# Editing a minibinder against a bacterial DNA repair methyltransferase

The target is a bacterial methylated-DNA--[protein]-cysteine S-methyltransferase, or possibly one domain of it. Proteins of this family repair alkylated DNA by transferring the alkyl group to one of their own cysteines.

Target sequence: MRKKRISNDNLDKCLTSSISQIREYFTNQRKTFNIKLEMPMPPFYGKVLKEVRNIPYGEVRSYKDIACKVGSPNAYRATATANAKNMIPIIIPCHRVIGKNGDLGGYGGGLKIKKYLLKMEGVI

The site spans the target's helical stretch from Asn8 to Thr27, the loops around Glu38 and Pro89, and the helix bearing Ile113 and Tyr116. The binder has 63 residues and three helices.

Starting binder: SILKELDKYEKEAKKIIRKNKDKSEEEVIDILFKYAKSKGSPPPGYFILKVLLSIVTYVIINF

Modelled complex:
Amino acid sequence: MRKKRISNDNLDKCLTSSISQIREYFTNQRKTFNIKLEMPMPPFYGKVLKEVRNIPYGEVRSYKDIACKVGSPNAYRATATANAKNMIPIIIPCHRVIGKNGDLGGYGGGLKIKKYLLKMEGVI
Amino acid sequence: SILKELDKYEKEAKKIIRKNKDKSEEEVIDILFKYAKSKGSPPPGYFILKVLLSIVTYVIINF
């Protein structure tokens, strides 16, 4: 169940708080986000994105790693699709999921942005 | 730069929010979404705007 607030002050405050954390991320002052999320998704996609959210700053996981973690070890293509459906990039760090051999795979914002984020985090 | 795009789009999003004080959160979110679509590419500005839209949609509603 979702609780709505009508006030534009709530929108402004939440936007300010979230942007401040994203600014700190891009200035290397923040590695984790303190932001509550509600994102309605099919159960499998939700499981995948929950595990993706757990990937620490500066680390990566393979699509197979995530598929195993969510209990569907042969579902790496479905896992990649779920990762690509991430509607909240950066806060849910889908850029941290790559191919097993270091191949970047895809990214909803394009590989140039994925490489930028990974380089900023010290992965590549 | 990404930081400059963040400053720009925070300012624009807040302006939209303040101009629409008489509307529901859902209506304001829809206006922000249409604004984001109207700006088009190129990255990184477009990517940053998509990040801000997702915050408005999935973070603020949960607040």

All structures and binding effects here are computed, not measured. Each mutant is made from, and compared with, the best design so far, called the baseline.

## 1. Positions 6, 17 and 59

With p.Leu6Gln/p.Ile17Leu/p.Val59Ala, predicted binding is much weaker. The mutant has no reliable placement, so only the old contacts offer clues. Binder Leu6 lies against the target's Ile19, Ile22 and Arg23, Ile17 against target Asn8 and Leu11, and Val59 against target Ile35. A polar glutamine and a short alanine may both serve these largely nonpolar surfaces poorly.

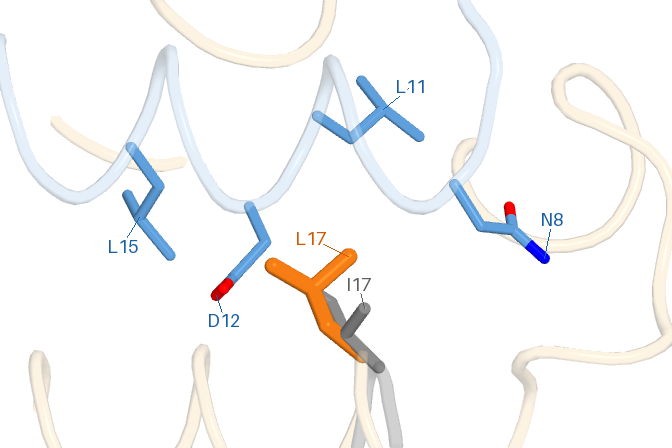
The binder's p.Ile17Leu edit near target Asn8, Leu11, Asp12 and Leu15, with the old side chain gray, the new one orange and target residues blue. Only one of the repeated predictions is pictured each time, with dashes for its possible hydrogen bonds; the text goes by what most predictions agree on, which may be fewer bonds.

## 2. Positions 17, 25 and 48

Predicted binding is weaker for p.Ile17Thr/p.Glu25Trp/p.Ile48Trp, and its position on the target is uncertain. In the baseline, binder Ile17 and Glu25 both meet the target's Leu11, while Ile48 meets its Phe26. Threonine offers less nonpolar surface, and the tryptophans may be too bulky.

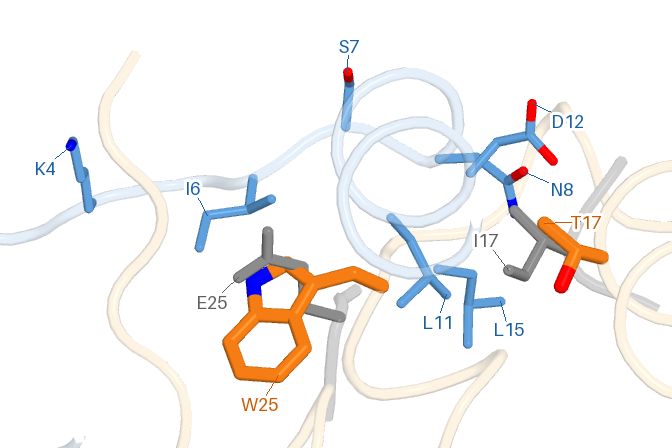
The p.Glu25Trp and p.Ile17Thr edits near target Ile6, Asn8 and Leu11.

## 3. Positions 6, 18, 25 and 47

The mutant p.Leu6Gln/p.Arg18Tyr/p.Glu25Gln/p.Phe47Tyr is predicted to bind far more weakly. No dependable complex emerges. Besides repeating the polar edit at binder position 6, it removes the charge that Arg18 pairs with the target's Asp12. It also adds a hydroxyl to the Phe47 ring, which sits among target Pro89, Ile90, Tyr107 and Ile113. Any of these could contribute.

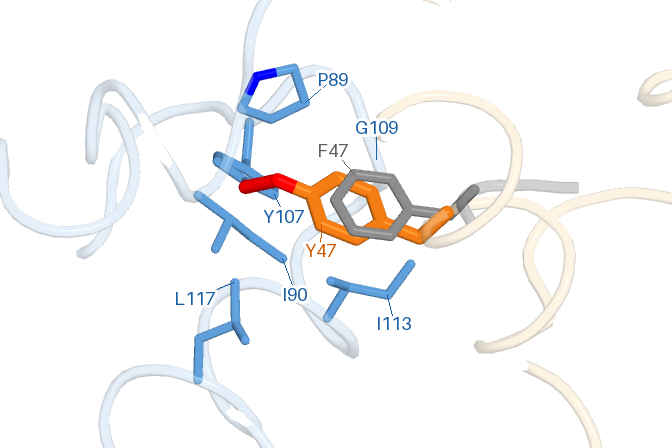
The p.Phe47Tyr edit among target Pro89, Ile90, Tyr107 and Ile113.

## 4. Positions 6 and 18

For p.Leu6Phe/p.Arg18Leu, predicted binding weakens. Again the docking is unresolved. Phenylalanine keeps binder position 6 hydrophobic but may crowd the target's Ile19 and Ile22, and leucine at 18 cannot form a salt bridge with target Asp12. The baseline remains the starting design.

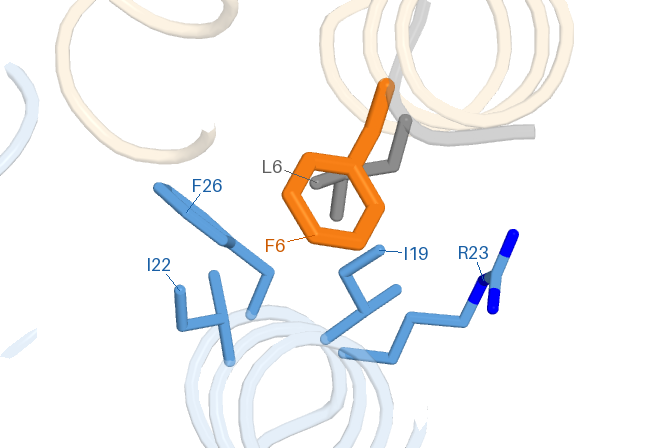
The p.Leu6Phe edit beside target Ile19, Ile22, Arg23 and Phe26.

## 5. Positions 7, 54 and 63

With p.Asp7Glu/p.Ser54Gly/p.Phe63Gln, predicted binding is much stronger. The edited residues' own contacts do not explain this. Binder Glu7 loses the salt bridge to target Arg23, Gly54 gives up serine's hydrogen bond to the target's Met87 backbone, and Gln63 has no persistent partner.

Elsewhere, binder Lys14 reaches target Leu15 and binder Lys23 gains a backbone hydrogen bond to target Asn8, though a few other contacts lapse. Removing the serine side chain may let the third helix settle more comfortably. All three edits are carried forward.

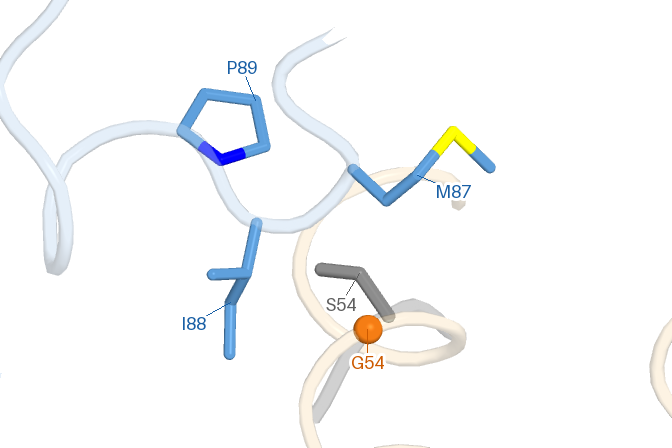
The p.Ser54Gly edit opposite target Met87, Ile88 and Pro89.

## 6. Positions 51 and 58

Predicted binding becomes far weaker with p.Val51Ile/p.Tyr58Asp. Binder position 51 still touches the target's Pro89, but Asp58 abandons the tyrosine's contacts with target Met39, Pro40 and Met87, meeting Leu37 and the Glu38 backbone instead. Trading a broad ring for a small charged group on this nonpolar patch is the likelier cause.

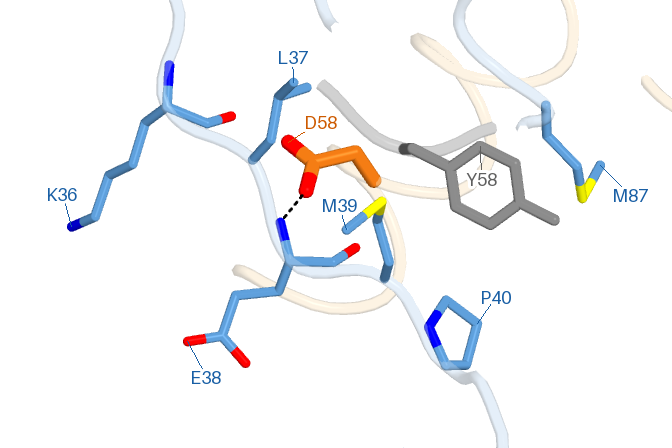
The p.Tyr58Asp edit near target Leu37, Glu38, Met39, Pro40 and Met87.

## 7. Positions 18 and 21

The pair p.Arg18Phe/p.Lys21Leu gives much weaker predicted binding. Binder Phe18 spreads over the target's Asn8, Leu11 and Asp12, and Leu21 meets Asn8. However, the salt bridge from position 18 to target Asp12 is gone, the binder shifts, and its Asn20 loses a backbone hydrogen bond to Asn8. Hydrophobic contact seems a poor substitute at this polar end of the site.

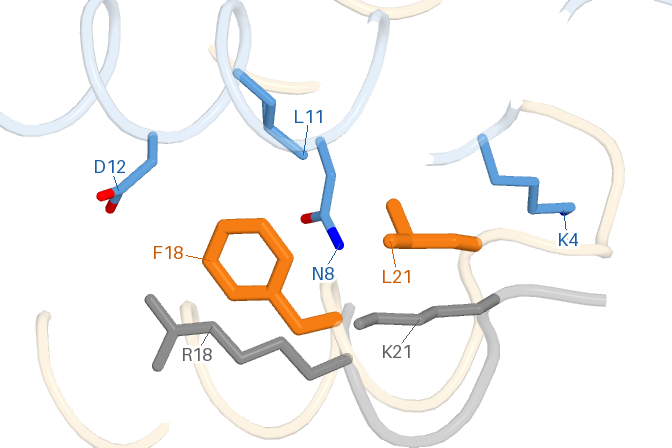
The p.Lys21Leu and p.Arg18Phe edits near target Asn8, Leu11 and Asp12, with the old binder laid onto the new pose.

## 8. Positions 54, 58 and 61

Predicted binding is far weaker for p.Gly54Ala/p.Tyr58Asn/p.Ile61Val. Binder Ala54 now touches the target's Ile88, and Val61 moves from target Lys13 and Cys14 to Glu38. Asn58 loses both the backbone hydrogen bond with target Glu38 and the contacts with Met39, Pro40 and Met87. Asparagine is neutral, which suggests that losing the ring matters even without an added charge.

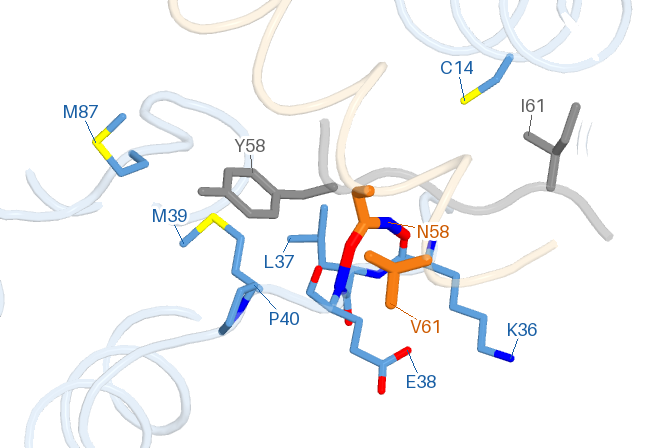
The p.Tyr58Asn and p.Ile61Val edits near target Cys14, Glu38, Met39 and Met87.

## 9. Positions 6, 55, 56 and 59

Combining p.Leu6Val/p.Ile55Trp/p.Val56Ala/p.Val59Ile makes predicted binding much weaker. The mutant cannot be placed with any certainty. Baseline Ile55 fits against the target's Cys14, Leu15 and Ser18, where tryptophan may lack room, and the smaller residues at binder positions 6 and 56 could leave gaps. Every replacement is hydrophobic, so shape probably matters too.

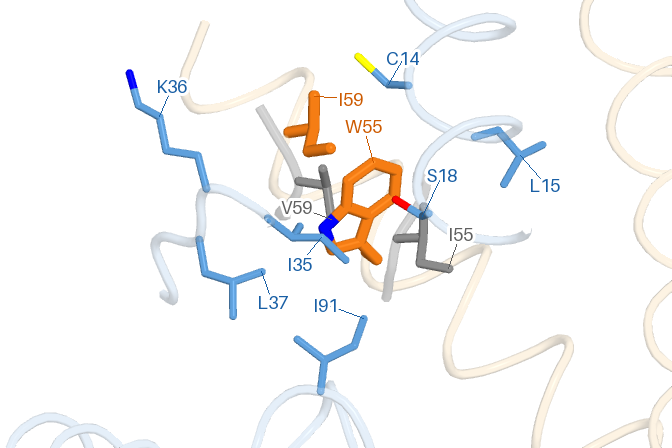
The p.Ile55Trp and p.Val59Ile edits near target Cys14, Leu15, Ser18, Ile35 and Leu37.

## 10. Positions 10, 55 and 63

The mutant p.Glu10Val/p.Ile55Tyr/p.Gln63Glu shows far weaker predicted binding. Binder Val10 keeps the target's Ile19 but loses the salt bridge to Arg23, which binder Glu7 picks up. Position 63 stays unengaged. Tyr55 leaves target Cys14 and Leu15 for Ile35, Leu37 and Ile88. The whole binder moves, plausibly pushed by that ring, and its Leu3 and Leu6 lose contacts along the target helix.

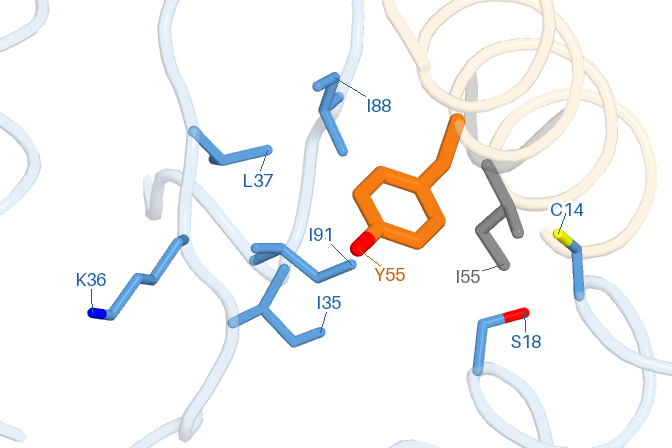
The p.Ile55Tyr edit among target Ser18, Ile35, Leu37 and Ile88.

## 11. Positions 2 and 61

Predicted binding is stronger with p.Ile2Met/p.Ile61Pro. The longer, flexible Met2 of the binder keeps the target's Phe26 and Tyr116 and also reaches Ile113. Pro61 stays on target Cys14, exchanges Lys13 for Asn10, and may stiffen the binder's tail. Either could help, and both enter the baseline.

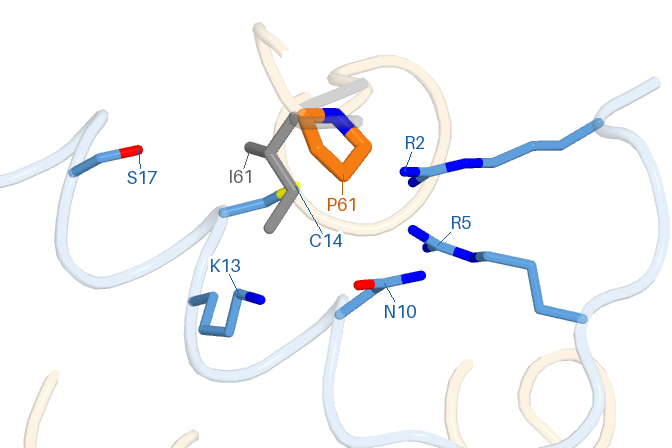
The p.Ile61Pro edit beside target Asn10, Lys13 and Cys14.

## 12. Positions 13, 50, 51 and 54

With p.Ala13Ser/p.Lys50Ile/p.Val51Ala/p.Gly54Ala, predicted binding turns much weaker. There is no trustworthy complex to inspect. Binder Lys50 and Val51 both rest against the target's Pro89 in the baseline, and Gly54 skims Met87 and Ile88. Reshaping all three may spoil the fit to that loop, while Ala13 has little contact to lose.

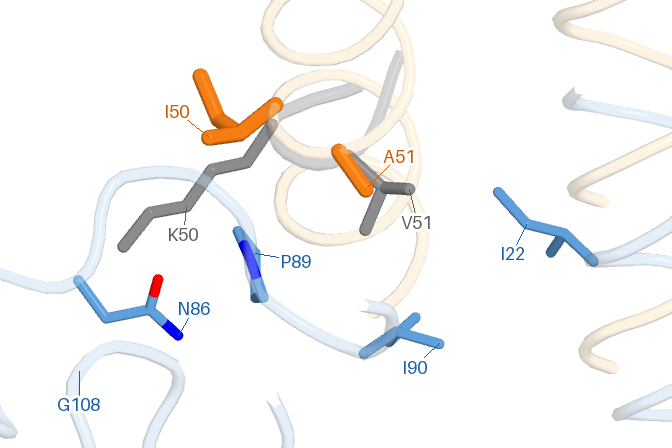
The p.Lys50Ile and p.Val51Ala edits near target Asn86, Pro89 and Ile90.

## 13. Positions 17, 54 and 58

Far weaker binding is predicted for p.Ile17Asn/p.Gly54Asp/p.Tyr58His. Its orientation is also undetermined. Each edit brings polarity to a nonpolar neighbor: binder position 17 faces the target's Leu11, 54 faces Met87 and Ile88, and 58 faces Met39 and Pro40. Burying such groups without partners would be costly.

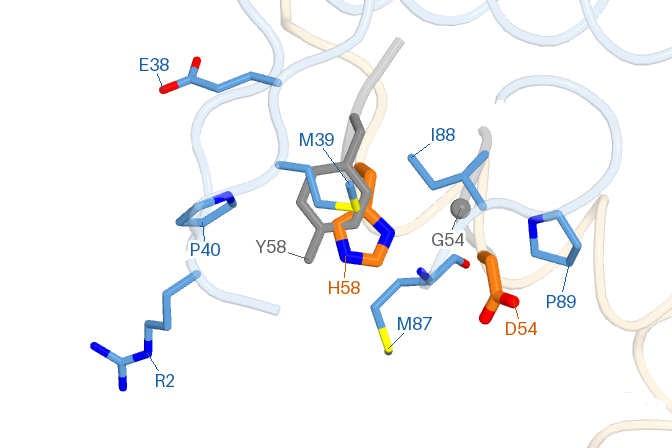
The p.Tyr58His and p.Gly54Asp edits near target Met39, Pro40, Met87 and Ile88.

## 14. Positions 10, 25, 47 and 60

Predicted binding is much weaker for p.Glu10Arg/p.Glu25Lys/p.Phe47Leu/p.Ile60Lys. Binder Arg10 puts a positive charge close to the target's Arg23, replacing a salt bridge with likely repulsion, and Leu47 no longer reaches target Ile90. Binder Lys25 keeps its contact with target Leu11. Lys60 gains a salt bridge to target Glu38, apparently too little to compensate.

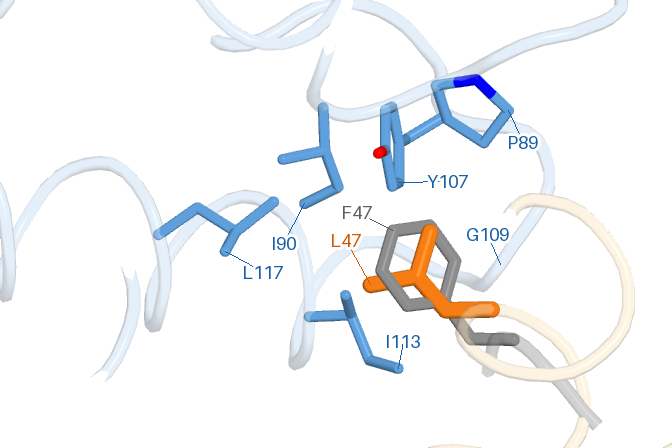
The p.Phe47Leu edit among target Pro89, Ile90, Tyr107 and Ile113.

## 15. Positions 58 and 59

The pair p.Tyr58Ser/p.Val59Ala weakens predicted binding. Binder Ser58 retains the backbone hydrogen bond with the target's Glu38 and still touches Met39, but loses Pro40 and Met87. Ala59 only grazes target Cys14, Ile35 and Leu37, which valine contacts fully. The backbone pairing seems insufficient without side chains large enough to cover this surface.

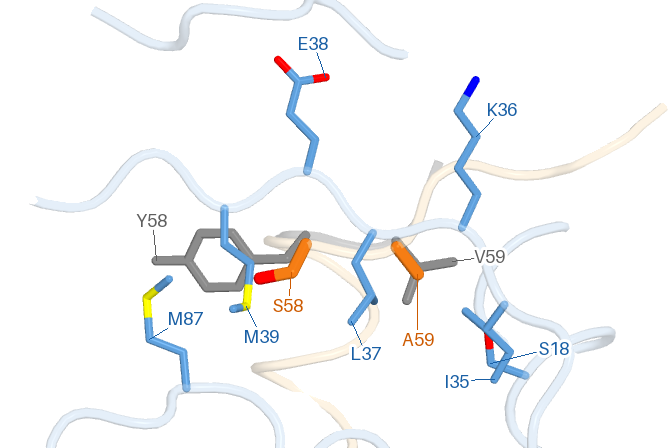
The p.Tyr58Ser and p.Val59Ala edits near target Ile35, Leu37, Glu38, Met39 and Met87.

## 16. Positions 10, 13, 14 and 51

With p.Glu10Ser/p.Ala13Phe/p.Lys14His/p.Val51Ile, predicted binding is stronger. Binder Ser10 keeps the target's Ile19, while binder Glu7 takes over the salt bridge to Arg23. His14 replaces lysine's salt bridge to target Asp12 with a hydrogen bond and keeps the bond to Thr16. Binder Ile51 extends from target Pro89 to Ile90, but Phe13 merely brushes target Leu15.

No single edit can be credited, and all four are carried forward. Ile51 is tolerated here, which further implicates Asp58 in mutant 6.

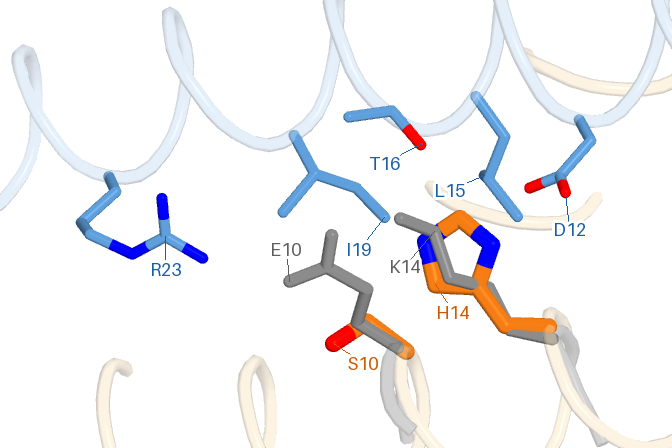
The p.Lys14His and p.Glu10Ser edits near target Asp12, Thr16, Ile19 and Arg23.

## 17. Positions 2, 13 and 20

For p.Met2Phe/p.Phe13Met/p.Asn20Asp, predicted binding is weaker. The contacts offer no clear reason. Binder Phe2 still meets the target's Phe26, Ile113 and Tyr116, Met13 remains marginal, and Asp20 keeps the backbone hydrogen bond to target Asn8.

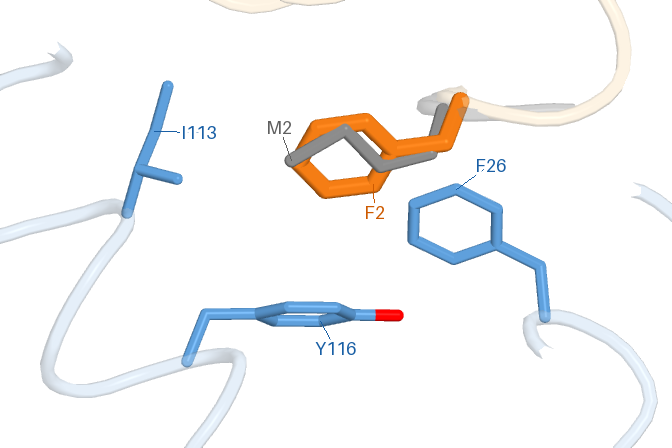
The p.Met2Phe edit against target Phe26, Ile113 and Tyr116.

## 18. Positions 2, 7, 14 and 28

Predicted binding is essentially unchanged by p.Met2Ile/p.Glu7Asp/p.His14Lys/p.Val28Thr. Binder Ile2 loses the target's Ile113, and Lys14 lacks histidine's hydrogen bonds, but Asp7 keeps the salt bridge to target Arg23. Thr28 adds a hydrogen bond to target Asn8, as binder Lys21 and Lys23 lose their backbone bonds to it. Three edits restore starting residues, so either those choices matter little or Thr28 offsets them. The baseline stays.

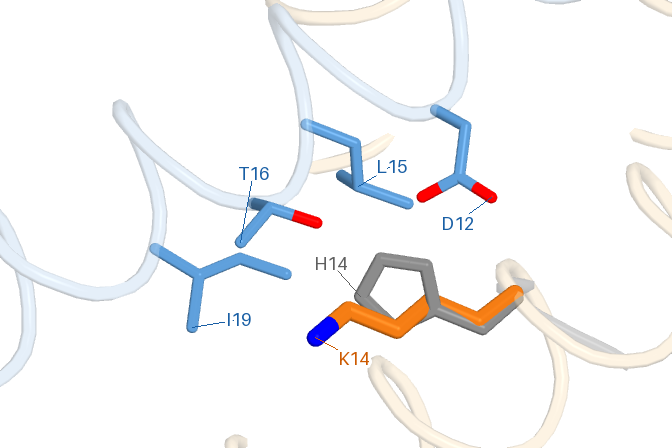
The p.His14Lys edit near target Asp12, Leu15, Thr16 and Ile19.

## 19. Positions 44 and 56

The mutant p.Pro44Ser/p.Val56Ile leaves predicted binding about the same. Binder position 44 hardly meets the target's Ile113 with either residue. Ile56 has looser contact with target Leu11 than valine does, while binder Ile29 gains contact there, perhaps compensating. Neither edit is kept.

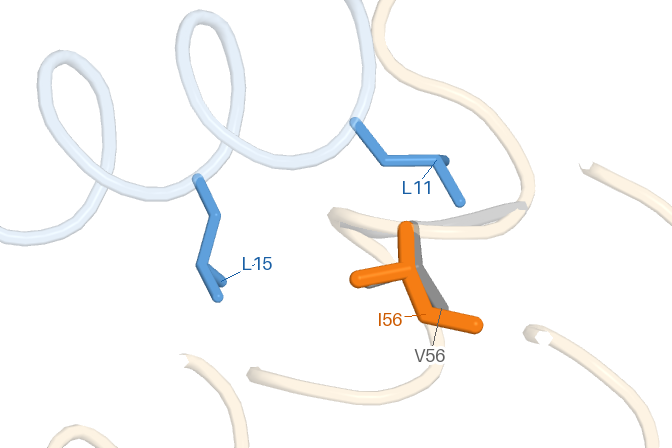
The p.Val56Ile edit beside target Leu11 and Leu15.

## The resulting design

The best design is mutant 16, which also carries the edits of mutants 5 and 11. Its interface is modelled with confidence, and its predicted binding is much stronger than that of the starting binder.

Final binder: SMLKELEKYSKEFHKIIRKNKDKSEEEVIDILFKYAKSKGSPPPGYFILKILLGIVTYVIPNQ

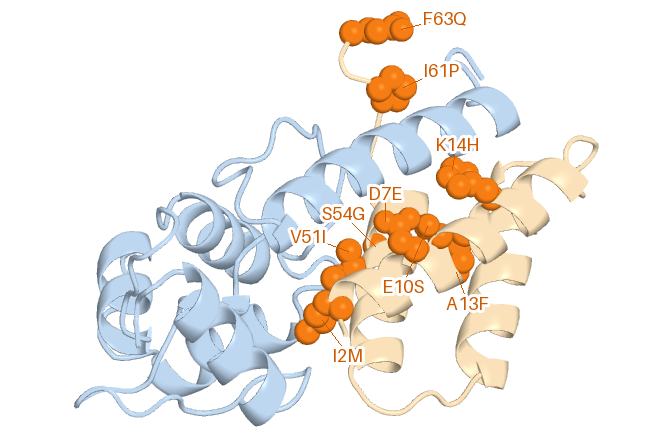
The whole final complex, with the target pale blue, the binder pale orange and side chains that differ from the start as orange spheres.

## What the predictions favor

Since every mutant combines edits, these preferences are inferences. The predictions favor a well-fitted hydrophobic face on the binder: Leu6 against the target's Ile19 and Ile22, Ile17 against its Leu11, and Phe47 among its Pro89, Ile90, Tyr107 and Ile113. Methionine or isoleucine suits binder position 2, beside target Phe26 and Tyr116.

Along the third helix and tail, they favor valine or isoleucine at binder position 51, glycine at 54, isoleucine at 55, tyrosine at 58 and valine at 59. The tyrosine covers target Met39, Pro40 and Met87, while the backbones of binder residues 58 and 60 pair with target Glu38 and Lys36.

At the polar edges, they favor binder Arg18 opposite target Asp12, histidine or lysine at 14 near target Thr16, and an acidic residue at 7 or 10 to pair with target Arg23. They disfavor positive charge beside that arginine, large rings at binder position 55, any tested side chain in place of Gly54, and smaller or more polar replacements at 6, 17 and 58.